Interviewer: The site on the acetolactate synthase small subunit sets greasy helical side chains beside acidic and basic ones. How does a nanobody satisfy both kinds of surface?

The target is: MRHIISILVMNEFGVLSRVVGLFSGRGFNIESLNVAETTDPSVSRMTIVSGGDEKILEQITKQLNKLVPVIKVYDFTDEAHIERELAMVKVSATADNRAEILRIIDIFRAKVIDVSPASYTVEVTGDEDKLEAMLELLRPFGIKEIVRTGRIAMARSPKTARSARTRTKKKNTGG

The starting nanobody, numbered sequentially rather than by an antibody scheme, is: EVQLVESGGGVVQPGGSLRLSCVASRIDVGKTAMAWYRQTPGNQRDWLATIVSERLPAYADSVKGRFTVSRDNAKNTVYLQMNSLRPEDTALYYCRDFNDDYWGQGTLVTVSS

Designer: It has to cover the target's I104, I107, F108 and L137 while accommodating charges such as R84, D127, D129 and K130. All structures and binding effects here are model predictions, not experimental findings. Each design is compared with the template, the best one so far.

Interviewer: Take F98R. The binder's F98, in CDR3, rests against the target's D129, K130 and A133.

Designer: That change is computed to be unfavorable, and no reliable pose emerges. Arginine might pair with D129, but it probably puts charge where the ring covers A133 and the hydrocarbon stem of K130.

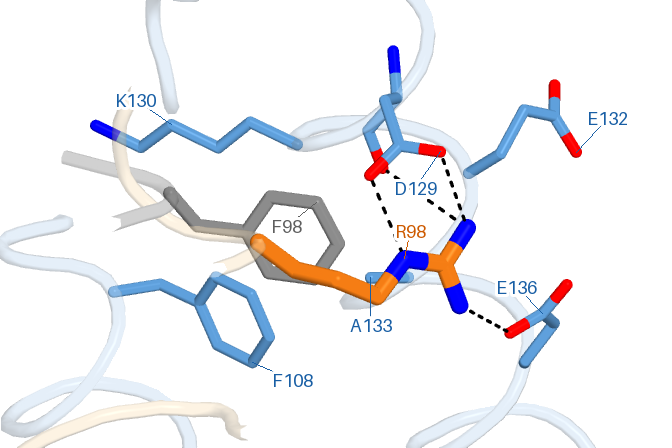
F98R, with the old side chain gray, the new one orange and target residues blue, including D129, K130 and A133. Dashes in these pictures mark polar contacts in a single prediction; the description keeps to bonds found in a majority of the models.

Interviewer: What about G30I? This CDR1 glycine only grazes the target's I107.

Designer: It is computed to be neutral, so the template stays. The pose shifts, and isoleucine finds no lasting contact to reward its greasy bulk.

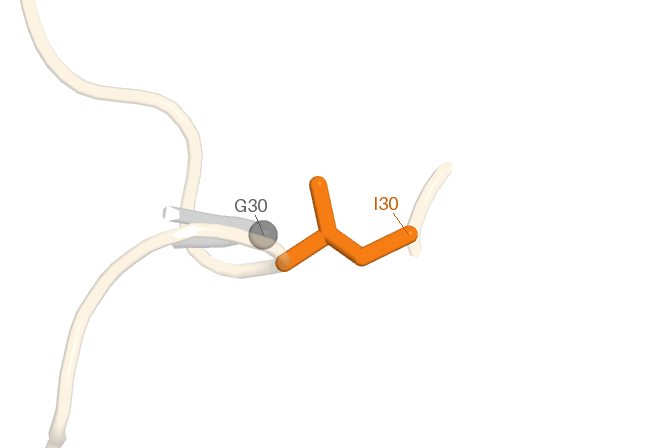
G30I, with no target residue near enough to draw.

Interviewer: The binder's D101, in CDR3, forms salt bridges with the target's R84 and R156, but lies near the like-charged D127. What does D101L do?

Designer: The effect is computed to be unfavorable. The nanobody docks differently, with leucine against D129, K130 and A133. Losing the salt bridges probably frees it from its original position.

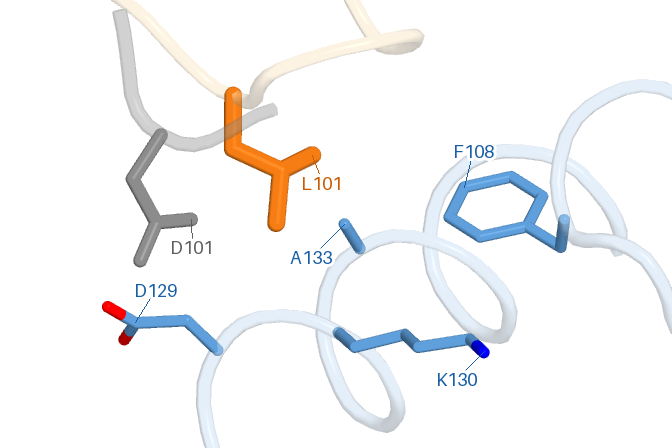
D101L near target F108, D129, K130 and A133, with the old binder laid onto the new pose.

Interviewer: And D101R, reversing the charge at that same spot?

Designer: Again it is computed to be unfavorable, this time without a dependable pose. Any attraction to the target's D127 is likely outweighed by repulsion from R84 and R156.

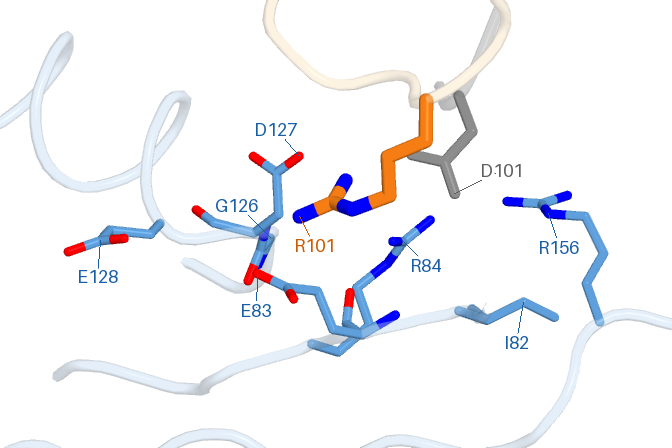
D101R laid onto the earlier pose, near target R84, D127 and R156.

Interviewer: Consider N99L in CDR3. The asparagine hydrogen-bonds to the target's I107 backbone and K130, and leans on F108 and R109.

Designer: This is computed to be strongly unfavorable, and the binder's placement becomes uncertain. Leucine is similar in size but cannot make those hydrogen bonds, which suggests the amide is what matters.

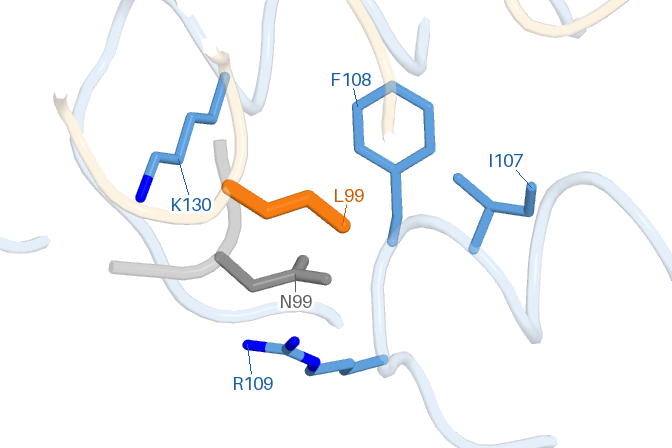
N99L with target I107, F108, R109 and K130.

Interviewer: How does D101F fare, with a ring replacing the acid that pairs with the target's R84 and R156?

Designer: It is computed to be very unfavorable, with no trustworthy pose. Aromatic rings can stack on arginine, but here that seems a poor substitute for charge pairing.

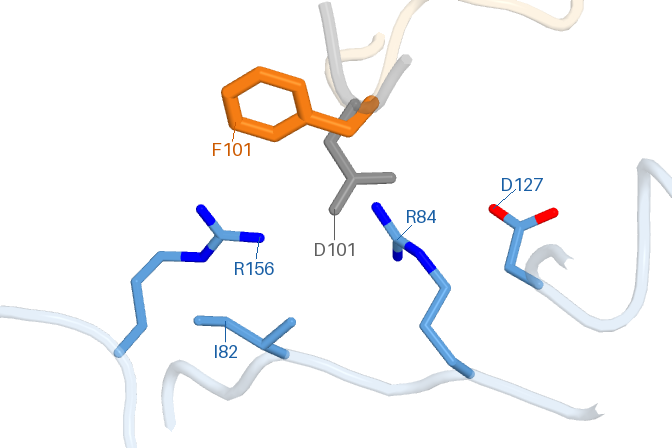
D101F with target I82, R84, D127 and R156.

Interviewer: Then G30H, at the glycine on the fringe of the target's I107?

Designer: The change is computed to be favorable and enters the template. Histidine still only brushes I107, the pose shifts, and the binder's L56 loses touch with I104. These contacts do not explain the gain.

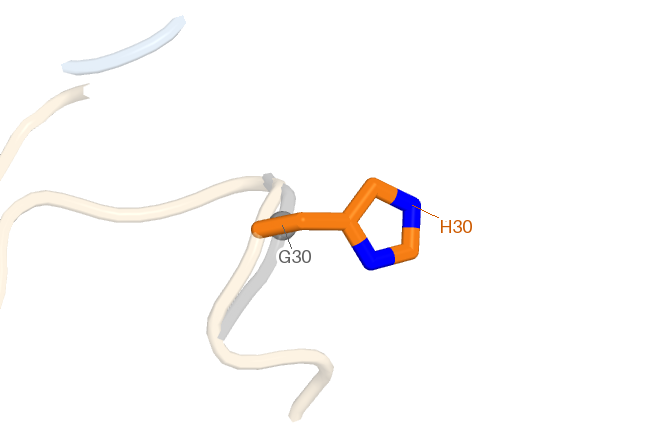
G30H, with no target residue within drawing range.

Interviewer: Suppose R96Q and D101S come together. In CDR3, R96 pairs with the target's D127, and D101 with R84 and R156.

Designer: Together they are computed to be strongly unfavorable, leaving no settled pose. Both changes remove a charge that complements the target, so this design cannot apportion the damage.

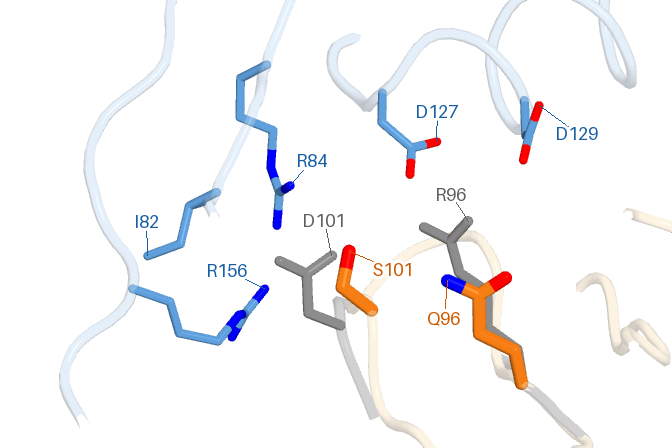
R96Q and D101S laid onto the earlier pose, near target R84, D127, D129 and R156.

Interviewer: What of T32V in CDR1? The threonine makes only glancing contact with the target's I107 and R109.

Designer: It is computed to be unfavorable. Valine is just as peripheral, but the pose moves. The binder loses K31's backbone hydrogen bond to R109, L56's contact with L137 and D101's salt bridge to R156. The threonine hydroxyl may help hold the loop in shape.

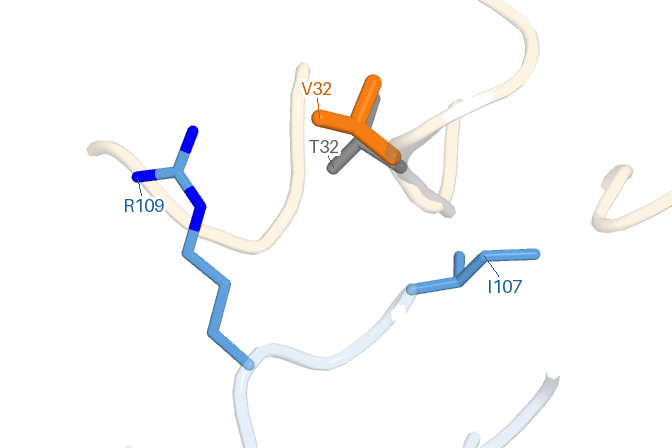
T32V with target I107 and R109.

Interviewer: And R96Q alone, at the arginine paired with the target's D127?

Designer: Even alone it is computed to be highly unfavorable, and no convincing pose remains. Glutamine can hydrogen-bond but has no charge, so the salt bridge appears essential. This change could account for the earlier pair's result by itself.

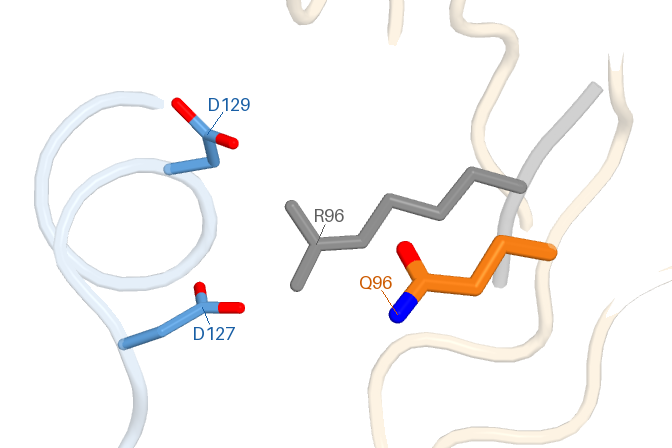
R96Q with target D127 and D129.

Interviewer: Now A58V with F98M. The binder's A58, in CDR2, has no regular partner, while F98 lies on the target's D129, K130 and A133.

Designer: The combination is computed to be favorable, and both join the template. V58 reaches E136 and L137, while M98 keeps the ring's partners. The binder's T50 now meets A133, and L56 settles against E100 and I104. Broader nonpolar coverage of the helices is a plausible reason, though neither change can be credited alone.

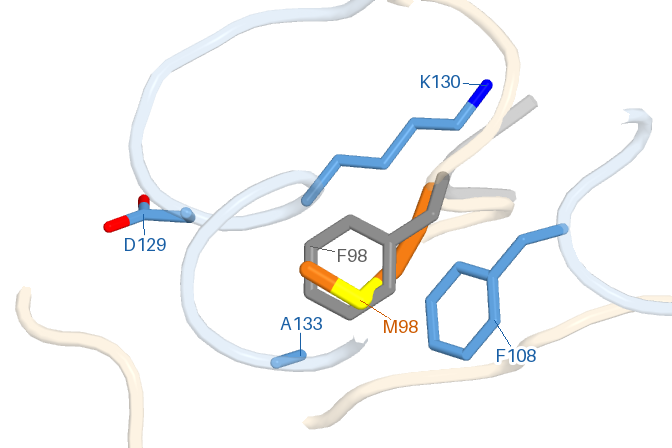
F98M, from the design that also carries A58V, with target F108, D129, K130 and A133.

Interviewer: What happens with M98E, where methionine covers the target's D129, K130 and A133?

Designer: Glutamate is computed to be very unfavorable, and the pose is no longer well defined. It could pair with K130 but would face D129. Since arginine also fares poorly, this position seems to need an uncharged, nonpolar side chain.

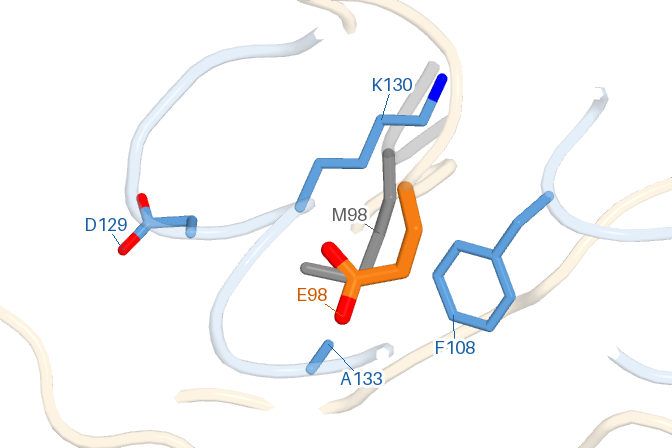
M98E with target F108, D129, K130 and A133.

Interviewer: Take V52L with D100T. V52, in CDR2, nestles against the target's I107, F108 and L137, and D100, in CDR3, has no consistent contact.

Designer: That pair is computed to be strongly unfavorable. Yet leucine keeps the same partners and threonine gains none, so the contacts offer no explanation. Leucine may fit the patch poorly, or the aspartate may support its own loop.

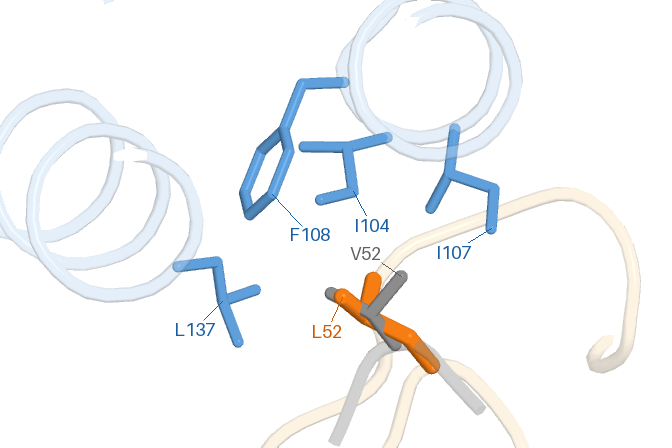
V52L, from the design that also carries D100T, with target I104, I107, F108 and L137.

Interviewer: What about D101N? The aspartate lies against the target's R156 and pairs with both it and R84.

Designer: Although it preserves the shape, it is computed to be highly unfavorable. N101 holds no steady contact, and the binder's N99 loses its contact with F108 and its hydrogen bond to K130. Like the other replacements here, this points to the negative charge as an anchor for CDR3.

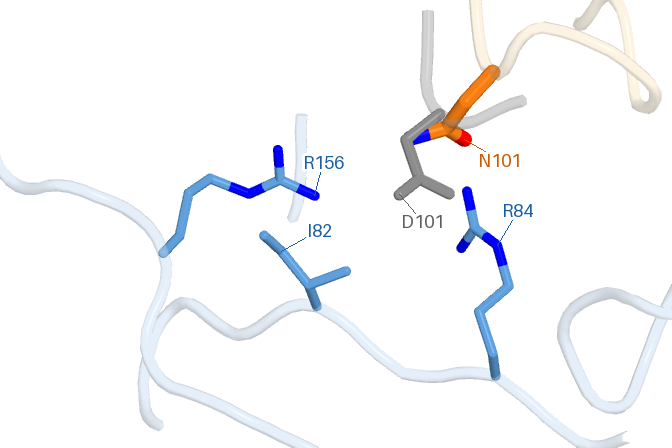
D101N with target I82, R84 and R156.

Interviewer: And P57K in CDR2, where proline just skims the target's L137?

Designer: This one is computed to be favorable, so the template takes it. Lysine hardly touches L137 either, but its neighbor V58 gains contact with the target's A133. Removing proline's backbone constraint may let that segment sit closer.

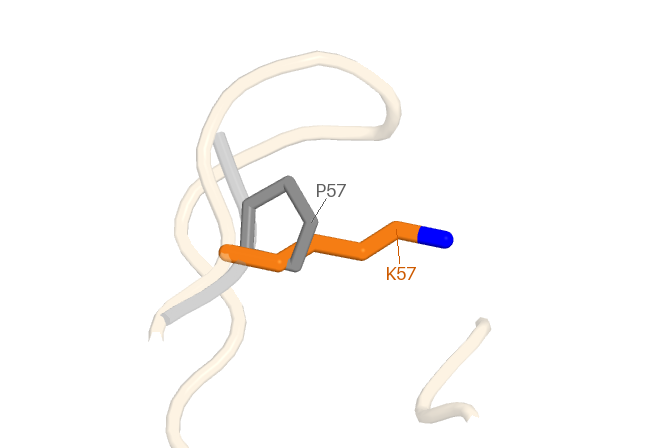
P57K, with no target residue close enough to show.

Interviewer: How about A33P? This CDR1 alanine sits against the target's F108.

Designer: It is computed to be neither favorable nor unfavorable, and is not kept. Proline adds contact with I107, but the binder's K31 loses its backbone hydrogen bond to R109. The effects may cancel.

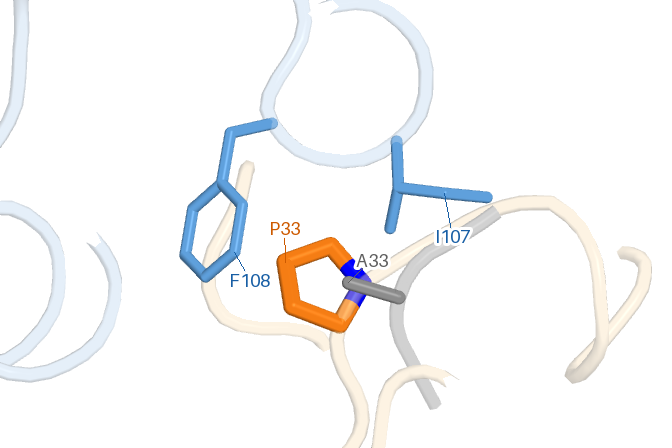
A33P with target I107 and F108.

Interviewer: Consider V52I with V58Y. V52 touches the target's I107, F108 and L137, and V58 touches A133, E136 and L137.

Designer: The pair is computed to be unfavorable. Isoleucine retains its contacts, but tyrosine keeps only E136, and the binder's T50 leaves A133. The ring may be too large to lie close to the helix, though the two changes are not separated.

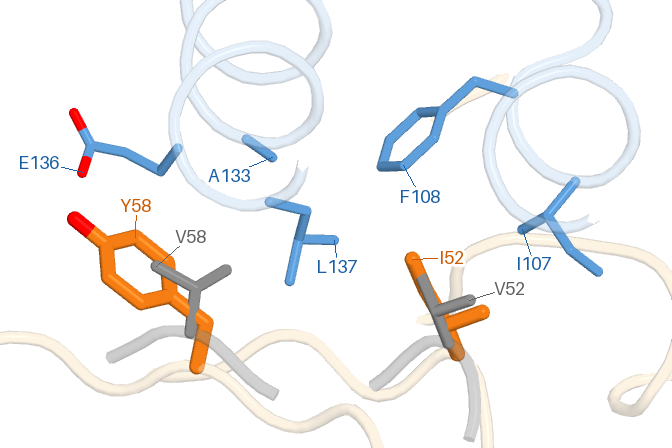
V52I and V58Y with target I107, F108, A133, E136 and L137.

Interviewer: Which design comes out best overall?

Designer: The one carrying G30H, P57K, A58V and F98M. It is computed to be far more favorable than the start, with a confidently predicted interface.

Its sequence is: EVQLVESGGGVVQPGGSLRLSCVASRIDVHKTAMAWYRQTPGNQRDWLATIVSERLKVYADSVKGRFTVSRDNAKNTVYLQMNSLRPEDTALYYCRDMNDDYWGQGTLVTVSS

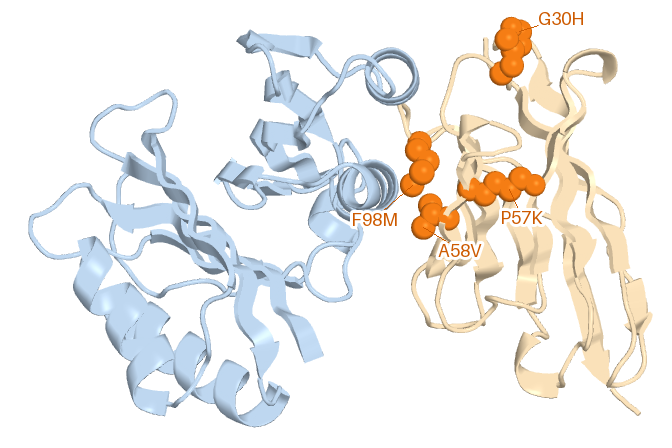
The final complex, with the target pale blue, the binder pale orange and side chains that differ from the start as orange spheres.

Interviewer: So what does this target want from a binder?

Designer: The predictions favor precise polar anchors in CDR3: a positive R96 for the target's D127, a negative D101 for R84 and R156, and the N99 amide for the I107 backbone and K130. The binder's K31 backbone and framework Y37 and Q44 add hydrogen bonds to R109, D129 and the T77 backbone, respectively.

They also favor moderately sized nonpolar side chains over the helices: A33 and V52 on the target's F108, L56 on I104, V58 on A133 and L137, and methionine or phenylalanine at 98. At the edge, H30 and K57 are preferred and T32 is worth keeping, apparently for indirect reasons.

They argue against neutralizing the charged anchors, replacing the N99 amide with hydrocarbon or putting either charge at 98. Extra bulk at 52 or 58 is also suspect, though that evidence comes only from paired changes.